# Side-chain changes in a nanobody modelled against a YcgL domain

The target is the YcgL domain-containing protein IPMB12_08750.

Target sequence: MWCFIYRSTKKMGSYLYIEKENDFSPVPEELMKLFGKPVFAMKLYLDDARKLAAATPQEIKQKMAEQGYFLQMLREDDFKI

Starting nanobody, numbered sequentially along the chain: ELQLVESGGGLVQAGGSLTVSCAASGDISSIFVMGWSRQAPGKERELVAEISDSGDTNYADTVKGRFTISRDNAKNTLYLQMNSLKPEDTAMYYCAAQTKRGLILGLHWGQGTQVTVSG

Here is the predicted structure of the unmutated complex.
Amino acid sequence: MWCFIYRSTKKMGSYLYIEKENDFSPVPEELMKLFGKPVFAMKLYLDDARKLAAATPQEIKQKMAEQGYFLQMLREDDFKI
Amino acid sequence: ELQLVESGGGLVQAGGSLTVSCAASGDISSIFVMGWSRQAPGKERELVAEISDSGDTNYADTVKGRFTISRDNAKNTLYLQMNSLKPEDTAMYYCAAQTKRGLILGLHWGQGTQVTVSG
Repeated sequence: MWCFIYRSTKKMGSYLYIEKENDFSPVPEELMKLFGKPVFAMKLYLDDARKLAAATPQEIKQKMAEQGYFLQMLREDDFKI
Repeated sequence: ELQLVESGGGLVQAGGSLTVSCAASGDISSIFVMGWSRQAPGKERELVAEISDSGDTNYADTVKGRFTISRDNAKNTLYLQMNSLKPEDTAMYYCAAQTKRGLILGLHWGQGTQVTVSG
């Protein structure tokens, strides 16, 4: 399935996946307030073999089917040393 | 490996100005957004400013009109010019890079530089 991924302008490292470009109607208003203005990051084709940083394609597809969006929060990376 | 090193922090009087810098080295080609976040003691880290590889900027409401983010691509260095500083701007300031390597998204932080505003 195709996903459109947007980055948060309030929480660095937060990414929002939706099915239709610029269609945030499935996303709760409270979440959009915390997320801030979304900025397009990438278009992604999810297949079951794809390797992703934080979640499996199956987890993302399930959330997209259940609620129409998926929220990914990358952890702060302190590995610099 | 991507490395981010902040510098330029210090003690400054309220109403004063300070520039902090972040030098990026290593795997810099994957960076598509750089920015500054800050963390005061006992508070969550908050976004201050960011700049994309196309030059688009975004600022927290609390710093708009006072802070300016810029990037020198020849030196791979990010700057934050802070004017009209207030005691509430006191925090550890962290350089951040958002990376895109193929379809893999990443987030990298520097070690931080302390800014202290007295008065």

All structures and effects described here come from computation, not from experiment.

## V33→W

Binder V33, in CDR1, rests against target R7. With tryptophan here, predicted binding is far weaker, and the starting design remains the incumbent. The model finds no reliable placement for the variant, probably because the indole needs more room than there is beside R7.

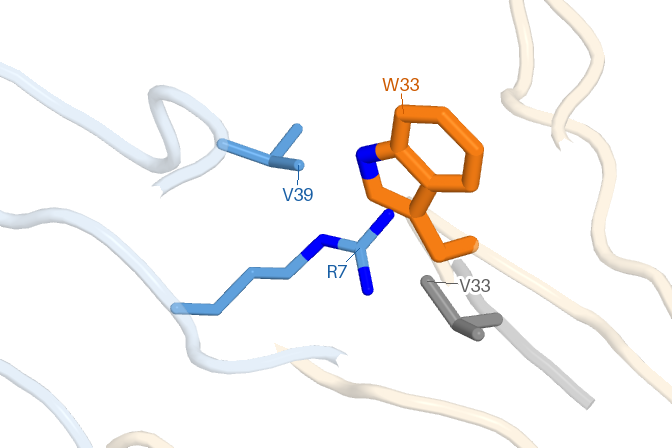
V33→W near target R7 and V39, with the old side chain in gray, the new one in orange and target residues in blue. Only one of the repeated predictions is pictured each time, with dashes for its possible hydrogen bonds; the text goes by what most predictions agree on, which may be fewer bonds.

## L103→H

In CDR3, L103 lies against target L44 and R50. The histidine variant is a better predicted binder and becomes the incumbent. H103 keeps both contacts and adds a hydrogen bond to R50. That bond is a tempting explanation, but this comparison cannot separate it from the change in side-chain shape.

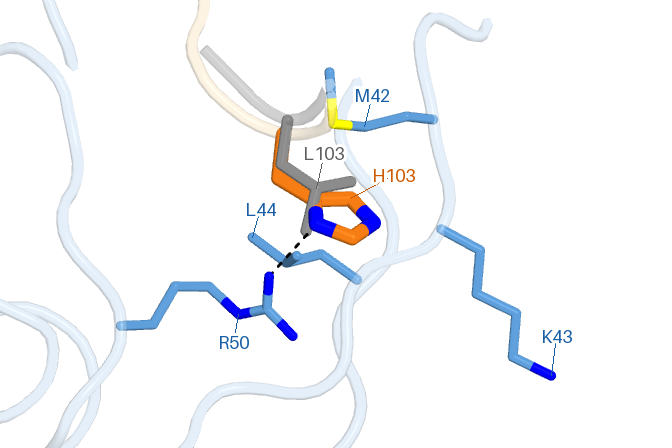
L103→H with target M42, K43, L44 and R50.

## S52→T

S52, in CDR2, only grazes target R7. Predicted binding is essentially unchanged with threonine, so serine stays. T52 makes the same marginal contact, which suggests that its extra methyl group has little to do.

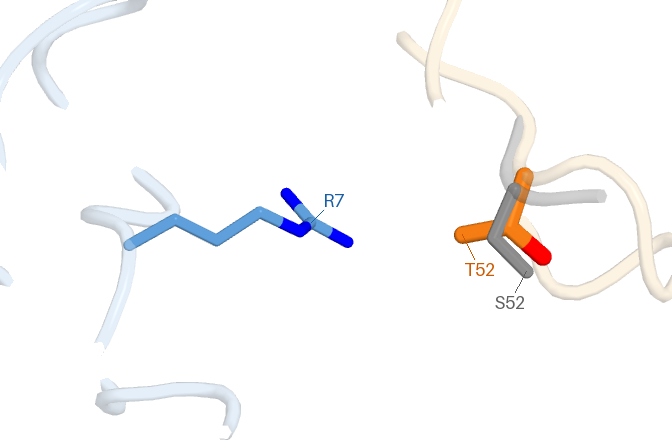
S52→T beside target R7.

## I104→E

I104, in CDR3, sits on target A53. Glutamate is disfavored by the calculation and is not kept. E104 hardly reaches A53. An alanine methyl offers nothing to a carboxylate, so the change probably gives up nonpolar contact without compensation.

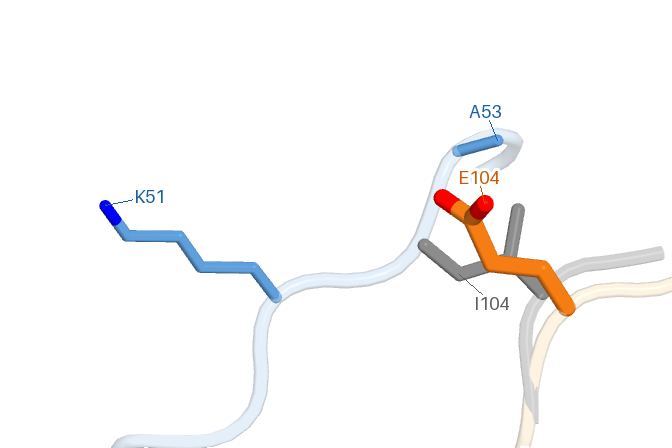
I104→E near target K51 and A53.

## E50→D

E50, in CDR2, forms a salt bridge with target R7. The calculation shows no real preference between the two acids, and glutamate stays. D50 still pairs with R7, so this interaction seems to tolerate a side chain one methylene shorter.

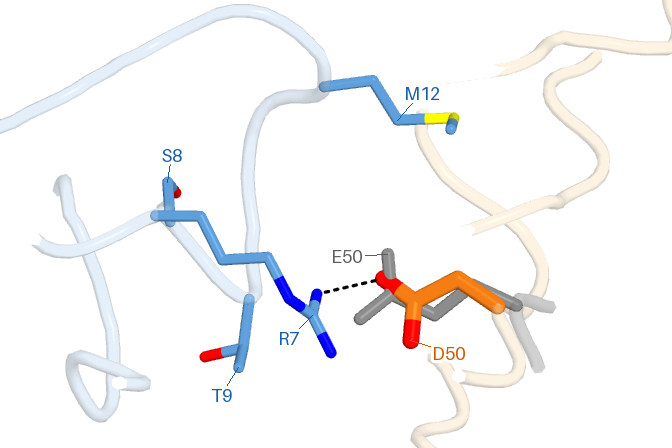
E50→D with target R7, S8, T9 and M12.

## L107→T

L107, in CDR3, covers target M12, G13 and L74. The threonine variant is a poorer predicted binder and is set aside.

T107 retains only G13, and the nanobody shifts. Binder E44 gains a salt bridge to target K11 and binder L47 meets target T9, but binder N58 loses its hydrogen bond to the T9 backbone, and binder R45 comes close to the like charge of target R75. Threonine is probably too small and polar to fill the space that leucine occupies.

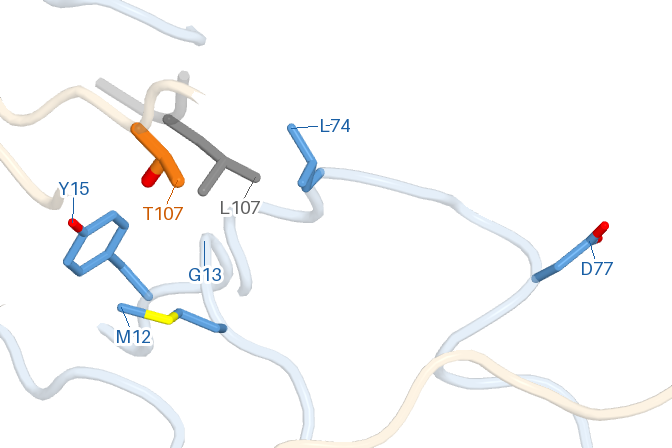
L107→T among target M12, G13, Y15, L74 and D77.

## V33→I + G35→R

Both positions are in CDR1, where V33 contacts target R7 and G35 just brushes target M12. The pair is strongly disfavored by the calculation, and neither change is kept. No dependable complex emerges. Arginine in place of glycine could well crowd the interface, although this variant alone cannot divide the blame.

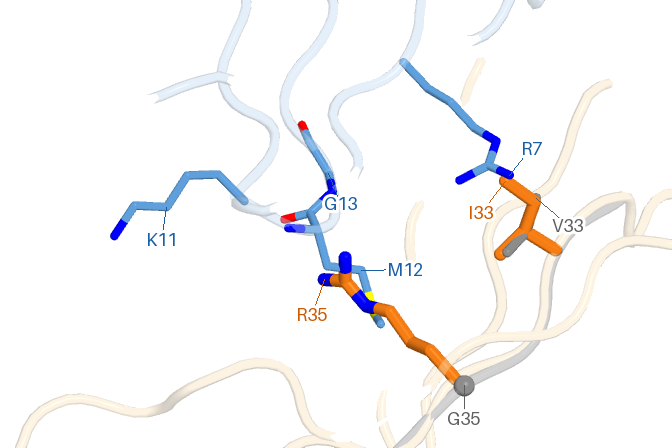
V33→I + G35→R laid onto the incumbent's pose, near target R7, K11, M12 and G13.

## V33→Y + L105→I

V33 touches target R7, while L105, in CDR3, leans on target Y15 and M42. Predicted binding is much weaker, and the incumbent stands. The variant cannot be placed with confidence. Tyrosine may be too bulky, as tryptophan seems to be, but the β-branch at position 105 could also disturb the fit.

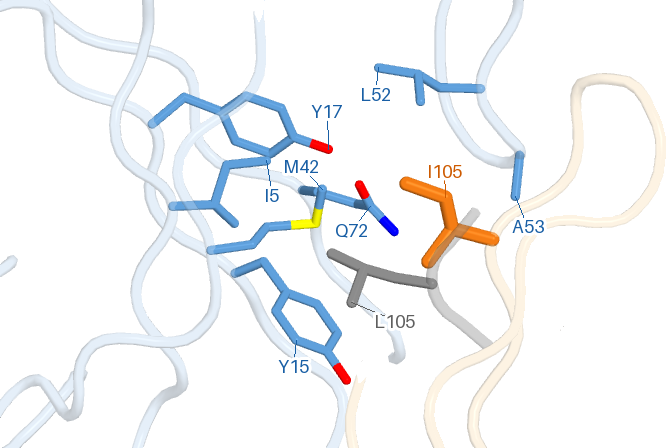
L105→I with surrounding target residues, including Y15, Y17, M42 and L52.

## E50→I + H108→R

E50 pairs with target R7, and H108, in CDR3, makes glancing contact with target D77. This variant is a far poorer predicted binder and is dropped. There is no trustworthy pose to inspect. Losing the acid beside R7 is a plausible cause, given that aspartate is tolerated, but an effect of R108 cannot be excluded.

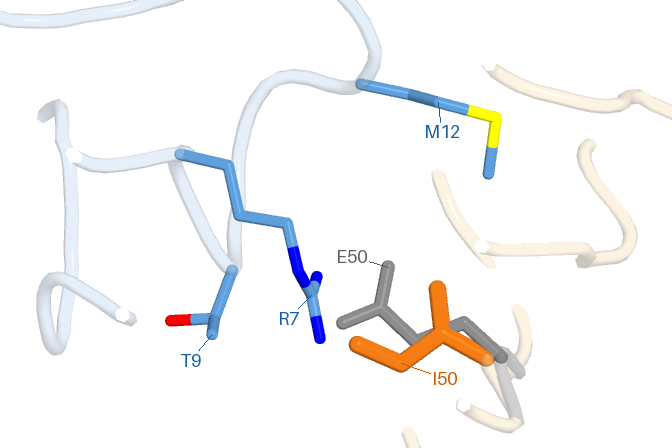
E50→I superimposed on the incumbent's pose, with target R7, T9 and M12.

## V33→I

Here the only change is one extra carbon on the valine that contacts target R7. Predicted binding is weaker, so valine stays. I33 still lies against R7, and the contacts alone do not explain the loss. Tight space would fit with the aromatic variants. The loss is smaller than with V33→I + G35→R, which suggests that R35 does additional harm in that pair.

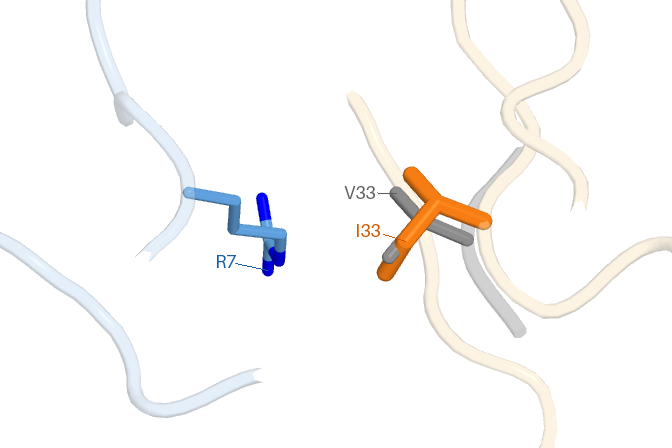
V33→I beside target R7.

## I28→T + Q98→E

I28, in CDR1, has no consistent contact with the target. Q98, in CDR3, touches target M12 and hydrogen-bonds to target Y15. The pair is strongly favored by the calculation, and both changes join H103 in the new incumbent.

E98 preserves the glutamine's contacts and adds a salt bridge to target R7, which now has two acidic partners, binder E50 and E98. T28 still makes no steady contact, and binder W109 loses its contact with M12. The likeliest source of the gain is a charge that reaches R7 without giving up Y15, though neither change is tested alone.

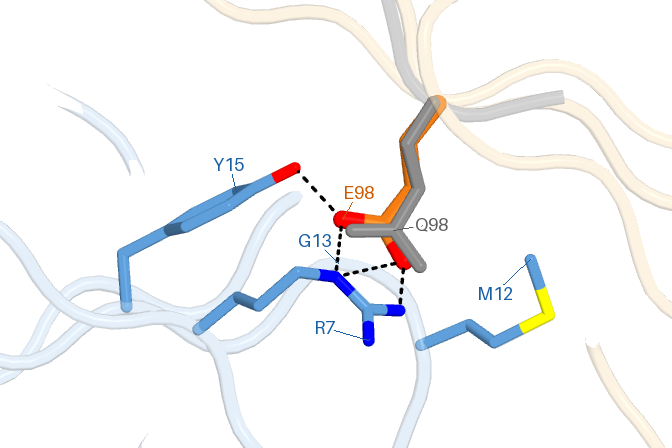
Q98→E with target R7, M12, G13 and Y15.

## L107→D

In the new incumbent, L107 still lies over target M12, G13 and L74. Aspartate makes a much poorer predicted binder and is rejected. The model settles on no convincing pose. Burying a carboxylate against this largely nonpolar patch should be costly, and the threonine result likewise points to a need for hydrophobic bulk.

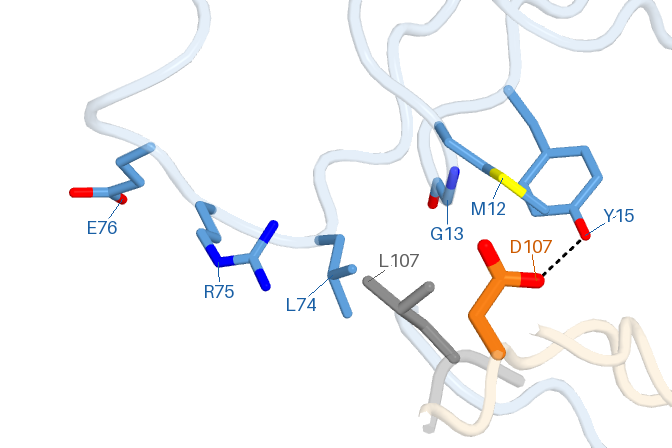
L107→D near target M12, G13, Y15, L74, R75 and E76.

## G35→M + E98→W

G35 lightly touches target M12, while E98 engages target R7, M12 and Y15. The calculation strongly disfavors this variant, leaving the incumbent in place. No reliable complex is predicted. Both changes add bulk near M12, and tryptophan also removes a charge partner of R7, so either or both could be responsible.

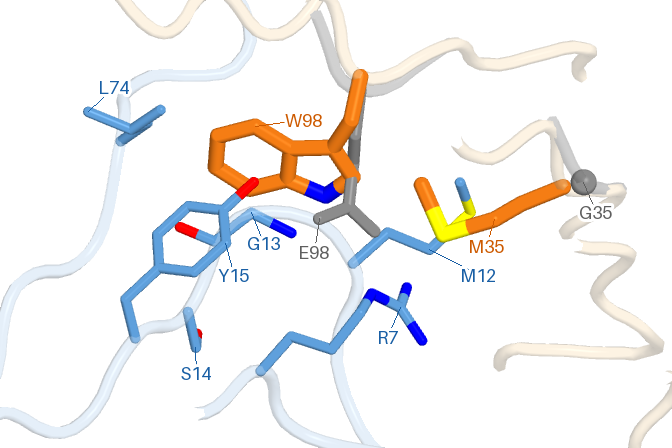
G35→M + E98→W laid onto the incumbent's pose, with target residues including R7, M12 and Y15.

## H103→F

H103 rests on target M42, L44 and R50 and hydrogen-bonds to R50. With phenylalanine, predicted binding is about the same, and histidine is retained. F103 contacts L44 and R50 without the hydrogen bond or the M42 contact, so neither appears essential in this incumbent.

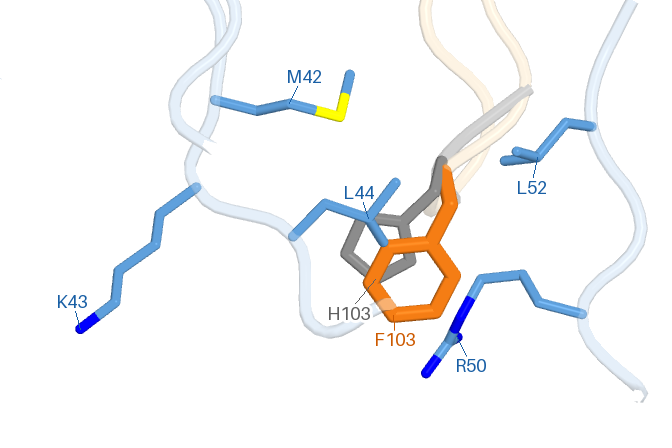
H103→F with target M42, K43, L44, R50 and L52.

## H103→N

A small amide now replaces the histidine that lies against target M42, L44 and R50. The variant is neither favored nor disfavored by the calculation, and H103 stays. N103 keeps only the L44 contact. The position seems permissive, and the contacts leave histidine's earlier advantage over leucine unexplained.

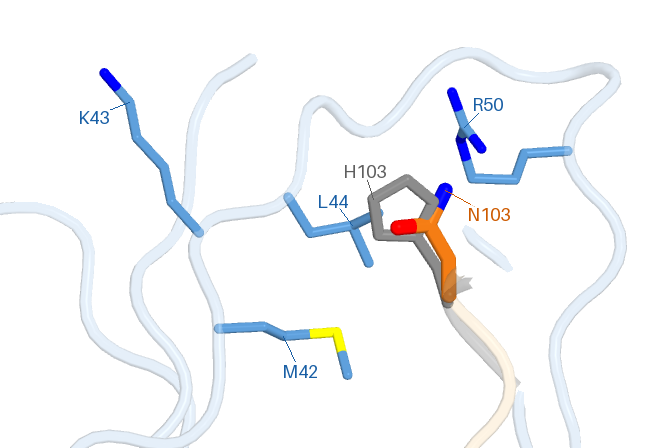
H103→N with target M42, K43, L44 and R50.

## E98→Y + I104→W

Within CDR3, E98 links target R7, M12 and Y15, and I104 touches target A53. Predicted binding is far weaker, and neither change is carried forward.

The nanobody moves. Y98 contacts the same target residues, but the salt bridge to R7 becomes a hydrogen bond and the hydrogen bond to Y15 disappears. W104 lies on target A54, A55 and Q72. Binder F32 picks up target A41 and M42, and binder H103 reaches target L46, while binder L47, N58 and A96 lose their respective contacts with target K10, T9 and M12. The larger rings may force a less complementary fit, though their separate effects are unknown.

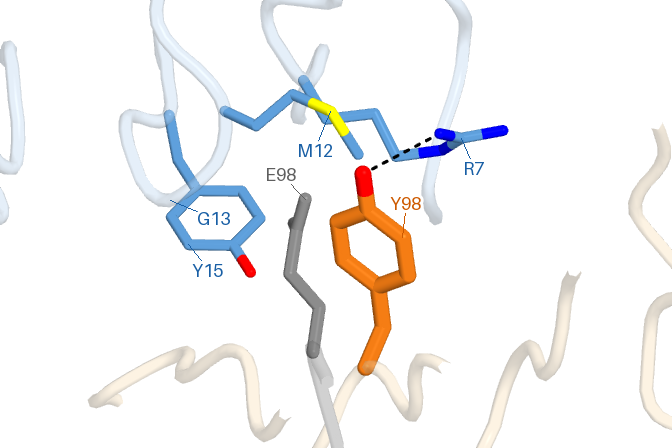
E98→Y with target R7, M12, G13 and Y15.

## N58→Q

N58, in CDR2, hydrogen-bonds to the backbone of target T9. Glutamine is disfavored by the calculation, so asparagine remains. Q58 loses the bond and only skims T9. A backbone partner has little freedom to adjust, and the extra methylene probably carries the amide out of position.

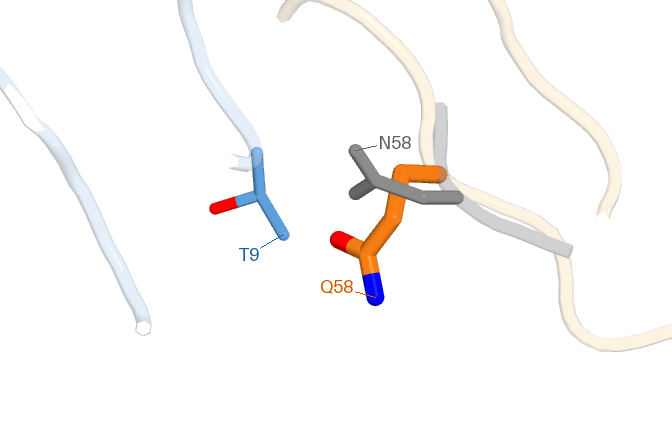
N58→Q beside target T9.

## E98→D

E98 forms a salt bridge with target R7, touches target M12 and hydrogen-bonds to target Y15. The aspartate variant is a far poorer predicted binder, and glutamate stays.

D98 keeps the salt bridge but loses M12 and Y15, bonding instead to the backbone of target G13. Binder F32 gains contact with R7 and Y15. Charge alone is apparently insufficient: glutamate's length probably lets one side chain serve R7, M12 and Y15 together.

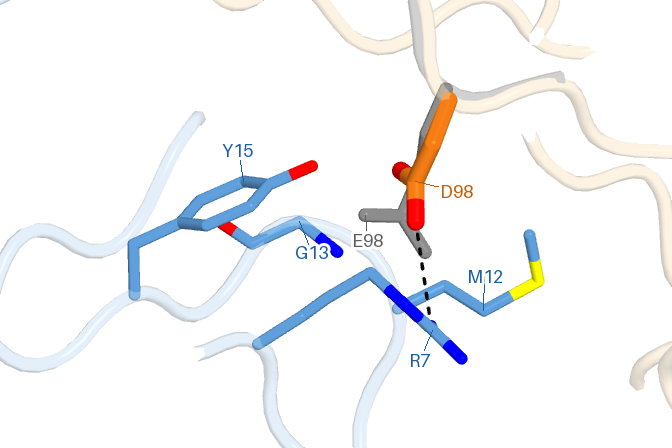
E98→D with target R7, M12, G13 and Y15.

## The final design: I28→T + Q98→E + L103→H

The best design carries these three changes. It is a far better predicted binder than the starting nanobody, and its interface is modelled with confidence.

Final sequence: ELQLVESGGGLVQAGGSLTVSCAASGDTSSIFVMGWSRQAPGKERELVAEISDSGDTNYADTVKGRFTISRDNAKNTLYLQMNSLKPEDTAMYYCAAETKRGHILGLHWGQGTQVTVSG

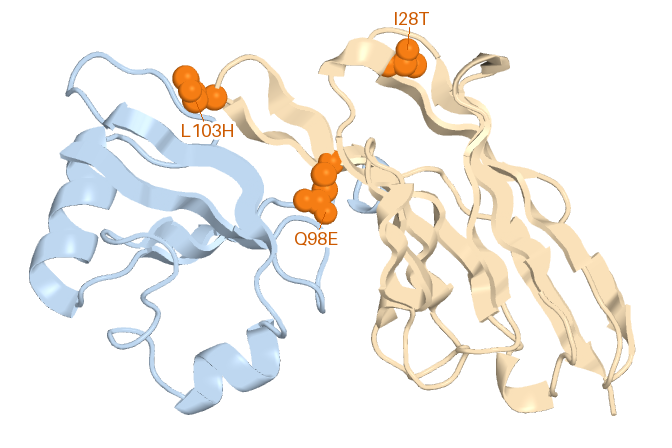
The final complex, with the target in pale blue, the binder in pale orange and side chains that differ from the start as orange spheres.

## What the predictions favor

The predictions favor acids at binder positions 50 and 98, both paired with target R7. Position 50 accepts glutamate or aspartate, whereas position 98 calls for glutamate, which also reaches target M12 and Y15. At position 58, asparagine suits the target's T9 backbone better than the longer glutamine.

Around these polar contacts, the calculation prefers aliphatic side chains: L107 over target M12, G13 and L74, I104 on target A53, and a compact V33 against target R7. Position 103 is more forgiving, with histidine, phenylalanine and asparagine faring alike. Binder L105 on target Y15 and M42, and the salt bridge from binder R45 to target E76, persist in the model, but no variant isolates their value.

The changes to avoid are enlarging V33, making position 104 acidic or position 107 small and polar, and altering the reach of N58 or E98. Bulky residues at positions 35 and 98, and loss of the acid at position 50, also look unfavorable, although that evidence comes only from paired changes.